# Mutating a minibinder against Sulba_0188

The target was the bacterial UPF0102 protein Sulba_0188.

Target sequence: MSVKIGKEAEERACAYLEDEGYAILERNFYSKFGEIDVIALKESTLHFCEVKYSKRYDPIVRITPAKMQKIIKTIHYYLLTHKTRYDYQMDAILITNEKIEIIKNISY

Starting binder: RTPFQRLAEEEFESDEEFARARERYSEEIREYLKREFGGGRPVSEEDKEEIDEFIEDQFAILREQARRERRRRQ

All structures and binding effects here were inferred by computation, and none was measured.

## 1. p.Phe37Leu

We began in the binder's second helix, where Phe37 rested against the target's Gln69, Ile72 and Lys73. Introduced into this binder, p.Phe37Leu was a predicted improvement, and it became the running best.

Leucine kept those contacts and added a backbone hydrogen bond to Gln69, while binder Asp47 lost its own bond to that residue. Perhaps the smaller hydrophobic side chain fitted more comfortably against the target's helix.

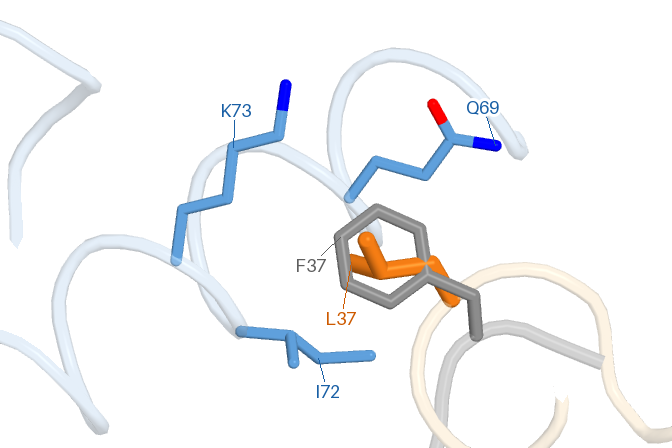
The p.Phe37Leu site, with the old side chain gray, the new one orange, and target Gln69, Ile72 and Lys73 blue. These views use one predicted model apiece and draw its polar contacts as dashes; the text follows the consensus of the predictions, so the two can differ.

## 2. p.Glu36Ala

Next door, binder Glu36 lay against target His76. For the p.Glu36Ala mutant, the computed verdict was a roughly equivalent binder, and we kept glutamate.

Alanine only grazed the target's Ile72, His76 and Tyr108, so the glutamate's packing apparently contributed little.

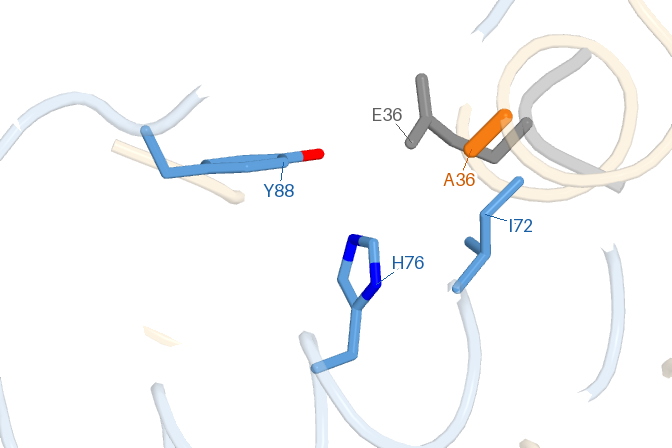
The p.Glu36Ala site with target Ile72, His76 and Tyr88.

## 3. p.Gln5Ser

In the binder's first helix, Gln5 hydrogen-bonded to the backbone of Thr84, in a target loop. Predicted binding after p.Gln5Ser was weaker, so glutamine stayed.

Serine hardly reached Thr84. It can form hydrogen bonds, but was probably too short to make this one.

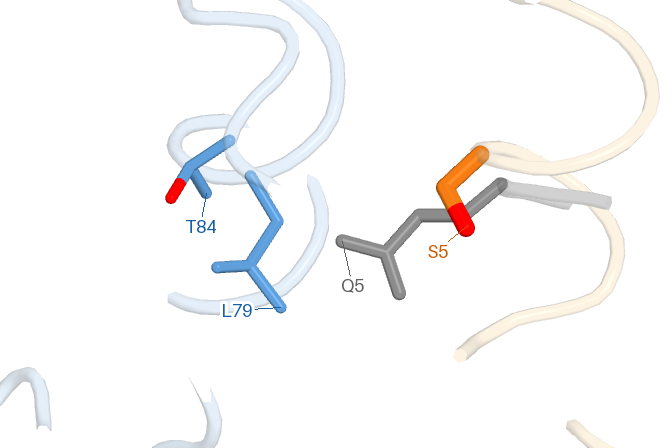
The p.Gln5Ser site with target Leu79 and Thr84.

## 4. p.Leu37Ser

Back to binder Leu37, which sat against the target's Gln69, Ile72 and Lys73. The binder bearing p.Leu37Ser was predicted to engage far less tightly than the running best, and was dropped.

No reliable bound arrangement emerged. A small polar side chain presumably could not cover Ile72 and the carbon chains beside it.

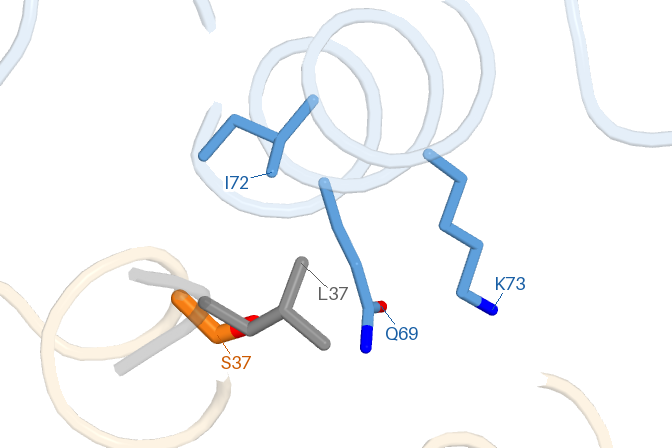
The p.Leu37Ser site with target Gln69, Ile72 and Lys73.

## 5. p.Gln5Glu

What about binder Gln5 again, with its bond to the target's Thr84 backbone? The mutation p.Gln5Glu was a large predicted setback, and we left it behind.

The mutant could not be placed on the target with confidence. Glutamate has glutamine's reach, but carries a charge and cannot donate a side-chain hydrogen bond. Together with serine, it suggested a need for both length and a donor.

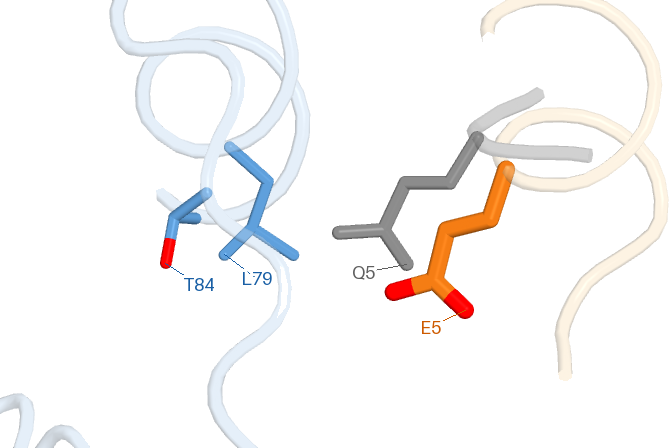
The p.Gln5Glu mutant laid onto the earlier design's pose, with target Leu79 and Thr84.

## 6. p.Phe54Asn

In the binder's third helix, Phe54 nestled against the target's Phe33, Lys73 and His76. The computed verdict on p.Phe54Asn was a severely impaired binder, so it went no further.

Its position on the target was uncertain. The phenyl ring had bridged a target loop and helix, a span that small, polar asparagine probably could not fill.

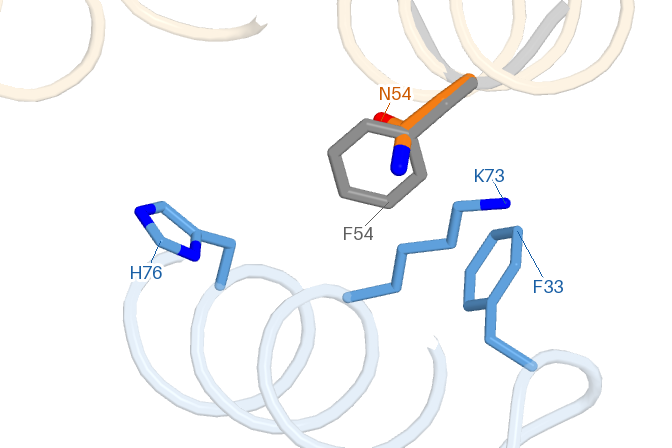
The p.Phe54Asn mutant laid onto the earlier design's pose, with target Phe33, Lys73 and His76.

## 7. p.Asp57Trp

One turn along, binder Asp57 formed a salt bridge with target Lys32 and touched Phe33. Predicted binding after p.Asp57Trp was much weaker, and aspartate stayed.

Yet tryptophan lay against the target's Ser31, Lys32, Phe33 and Tyr77, and binder Glu53 took over the salt bridge. Those contacts did not explain the loss, though a small acid may simply suit this loop better than a bulky ring.

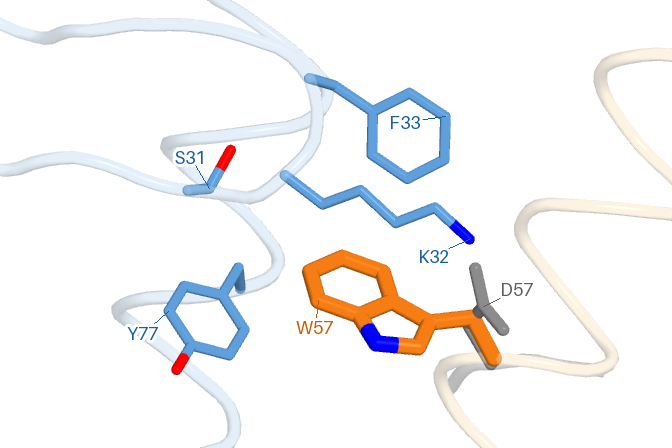
The p.Asp57Trp site with target Ser31, Lys32, Phe33 and Tyr77.

## 8. p.Phe54Ala

We returned to binder Phe54, among the target's Phe33, Lys73 and His76. With p.Phe54Ala, the binder was expected to hold far less tightly than the running best, and we discarded it.

Again there was no dependable model of the complex. Alanine is nonpolar, so the missing ring, more than asparagine's polarity, looked like the shared problem.

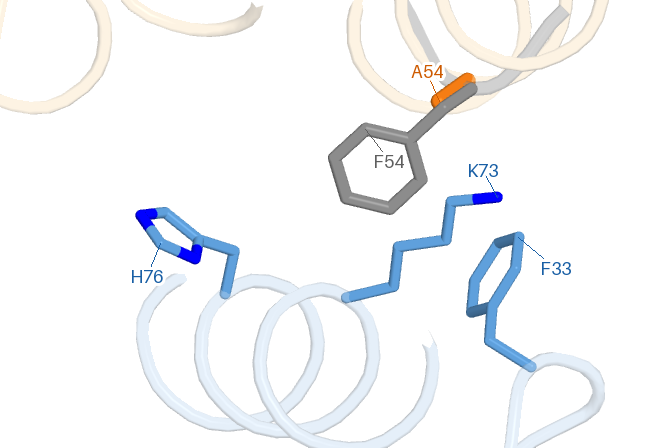
The p.Phe54Ala mutant laid onto the earlier design's pose, with target Phe33, Lys73 and His76.

## 9. p.Ala8Gly

Ala8, in the binder's first helix, had no consistent contact with the target. Introducing p.Ala8Gly improved predicted binding, and it joined Leu37 in the running best.

Glycine made no lasting contact either, so contacts offered no explanation. Glycine usually destabilizes helices, but losing the methyl group may have let this one settle differently.

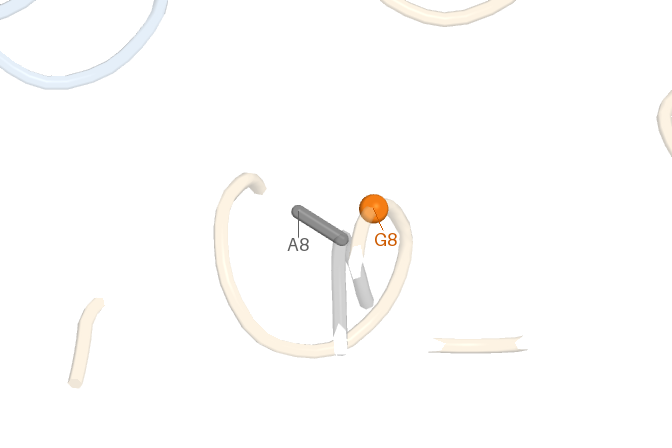
The p.Ala8Gly site, with no target residue close enough to be drawn.

## 10. p.Phe54Ile

Binder Phe54, the ring against target Phe33, Lys73 and His76, next became isoleucine. The predicted verdict on p.Phe54Ile was a greatly impaired binder, so phenylalanine remained.

No trustworthy binding pose was found. Even a sizable hydrophobic side chain fell short, suggesting that the flat aromatic shape mattered.

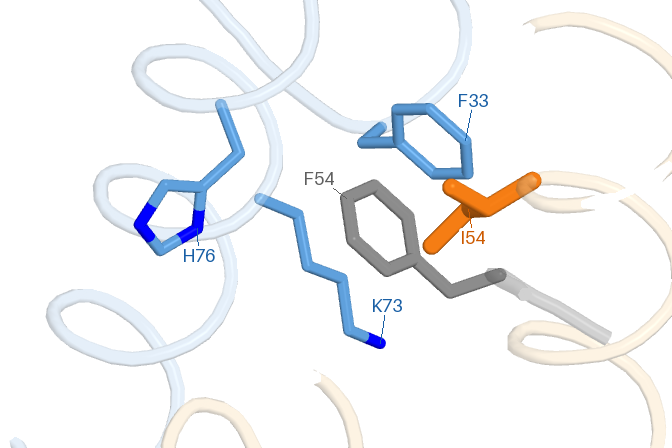
The p.Phe54Ile site with target Phe33, Lys73 and His76.

## 11. p.Gln65Lys

Farther along the binder's third helix, Gln65 hydrogen-bonded to the backbone of target Leu80 and leaned on Lys83. Modelled binding after p.Gln65Lys was weaker, and the mutation was set aside.

Lysine lost both interactions and put its positive charge close to Lys83, a placement that may have been costly. Binder Gln5 gained contact with target Leu79, but binder Gln58 lost its bond to the target's His76 backbone, and binder Ile61 left target Thr81.

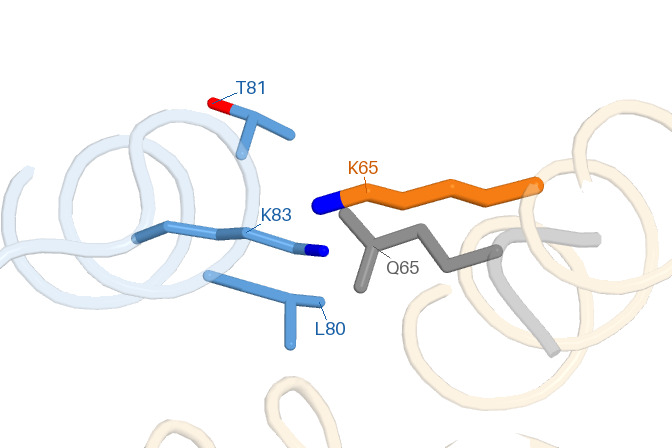
The p.Gln65Lys site with target Leu80, Thr81 and Lys83.

## 12. p.Gln65Arg

We stayed with binder Gln65, still touching target Leu80 and Lys83. The binder bearing p.Gln65Arg was predicted to engage more tightly than the running best, and replaced it.

Arginine only brushed the target's Leu80, Thr81 and Lys83, so positive charge alone could not explain lysine's result. The losses seen with lysine recurred, and binder Ile61 also left target Leu80. But binder Phe4 now met target His76, while binder Gln5 reached target Leu79 and the Tyr86 backbone. The benefit plausibly came from this reseating of the first helix.

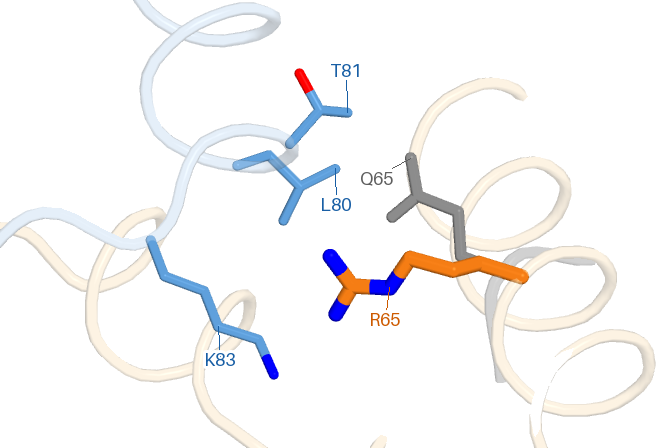
The p.Gln65Arg site, with the old binder laid onto the new pose, and target Leu80, Thr81 and Lys83.

## 13. p.Leu37Phe

Binder Leu37 now rested on target Gln69 and Ile72. Restoring the original residue with p.Leu37Phe was a large predicted setback, so leucine stayed.

Phenylalanine also reached target Lys73, and binder Asp47 regained its bond to target Gln69, while binder Glu9 stopped packing against target Arg85. These shifts hardly explained so large a loss, but the result agreed with a preference for a medium-sized hydrophobic residue.

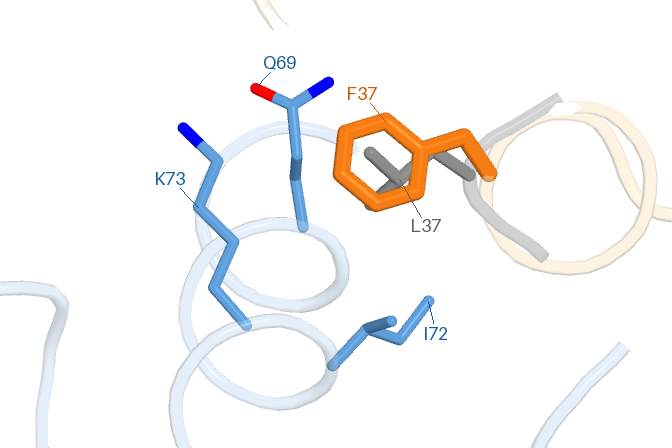
The p.Leu37Phe site with target Gln69, Ile72 and Lys73.

## 14. p.Glu9Leu

Glu9, in the binder's first helix, lay along target Arg85 and formed a salt bridge with it. For p.Glu9Leu, the computed verdict was a badly impaired binder, and we kept glutamate.

Leucine touched target Lys83 and Arg85 but could not pair with either charge, which was probably the main cost. Binder Tyr32 also lost its hydrogen bond to target His76. New contacts, including a salt bridge from binder Glu69 to target Lys83, did not compensate.

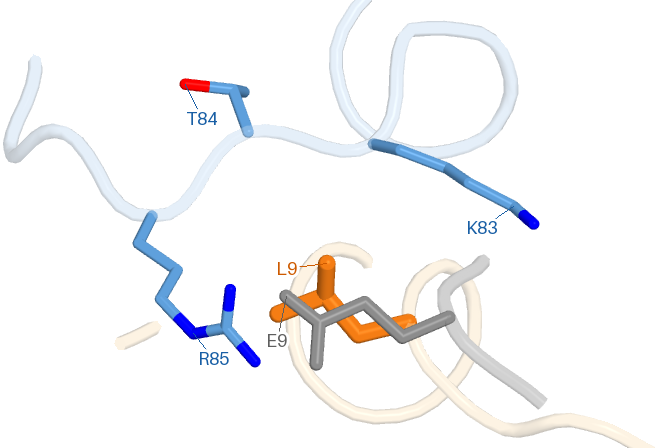
The p.Glu9Leu site with target Lys83, Thr84 and Arg85.

## 15. p.Phe4Asn

In the same binder helix, Phe4 covered target His76 and Leu80. Predicted binding after p.Phe4Asn was far weaker, and the running best stood.

Asparagine scarcely touched either residue, probably being too small to cover them. Among other shifts, binder Tyr32 lost its bond to target His76, and binder Gln58 and Ile61 left target Phe33.

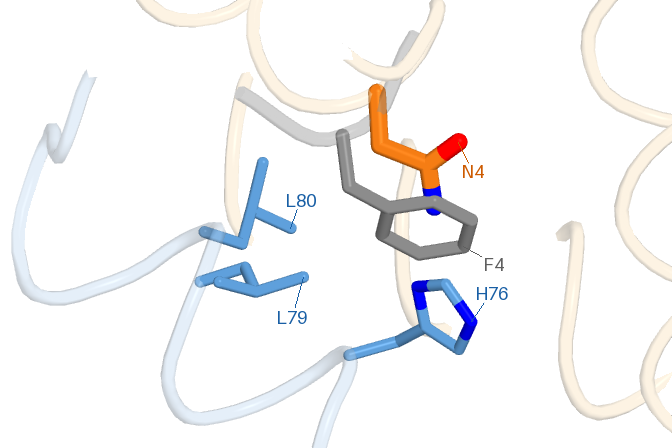
The p.Phe4Asn site with target His76, Leu79 and Leu80.

## 16. p.Phe4Leu

Binder Phe4, lying across target His76 and Leu80, was also changed to leucine. With p.Phe4Leu, the binder was predicted to engage far less tightly than the running best, so phenylalanine remained.

Leucine kept Leu80 but lost His76. Despite gains in the second helix, the binder's first helix gave up other contacts with the target's Leu80, Arg85 and Tyr86. Spanning His76 and Leu80 seemed to require the ring.

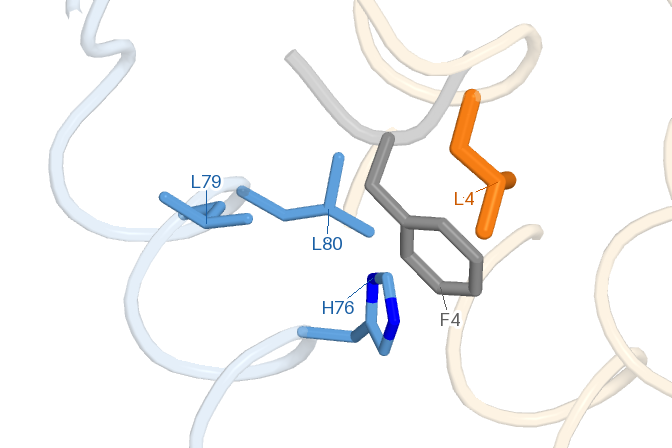
The p.Phe4Leu site with target His76, Leu79 and Leu80.

## The best design and what the target favored

The best design carried p.Ala8Gly, p.Phe37Leu and p.Gln65Arg. It was predicted to bind far better than the starting binder, with a confidently modelled interface.

Final binder: RTPFQRLGEEEFESDEEFARARERYSEEIREYLKRELGGGRPVSEEDKEEIDEFIEDQFAILRERARRERRRRQ

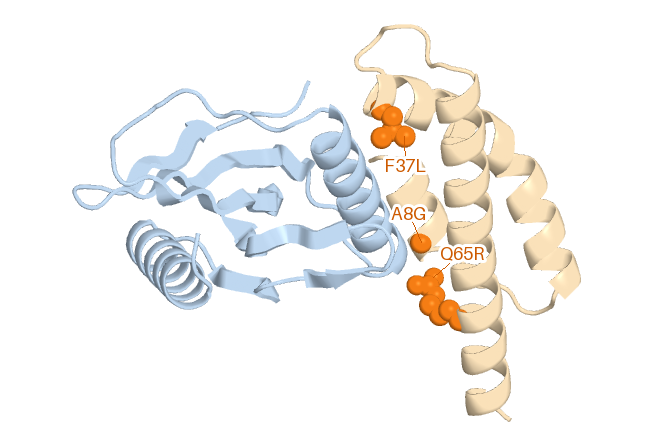
The whole final complex, with the target pale blue, the binder pale orange, and side chains that differ from the start as orange spheres.

So what did this target want? The predictions favored aromatic rings against its helix: binder Phe54 over target Phe33, Lys73 and His76, and binder Phe4 over target His76 and Leu80. Beside target Gln69 and Ile72, they favored leucine at binder position 37.

At the target's loops, they favored matched polar partners from the binder: Asp57 for target Lys32, Glu9 for target Arg85, and Gln5 for the target's Thr84 and Tyr86 backbone. Binder Gly8 and Arg65 seemed to help indirectly, and position 36 tolerated alanine. Binder Tyr32, Glu50, Gln58, Ile61 and Leu62 also lined the interface, but went untested.

The predictions argued against shrinking either ring, trading Glu9 or Asp57 for hydrophobic bulk, shortening or charging Gln5, placing lysine at 65, and making position 37 either small and polar or aromatic.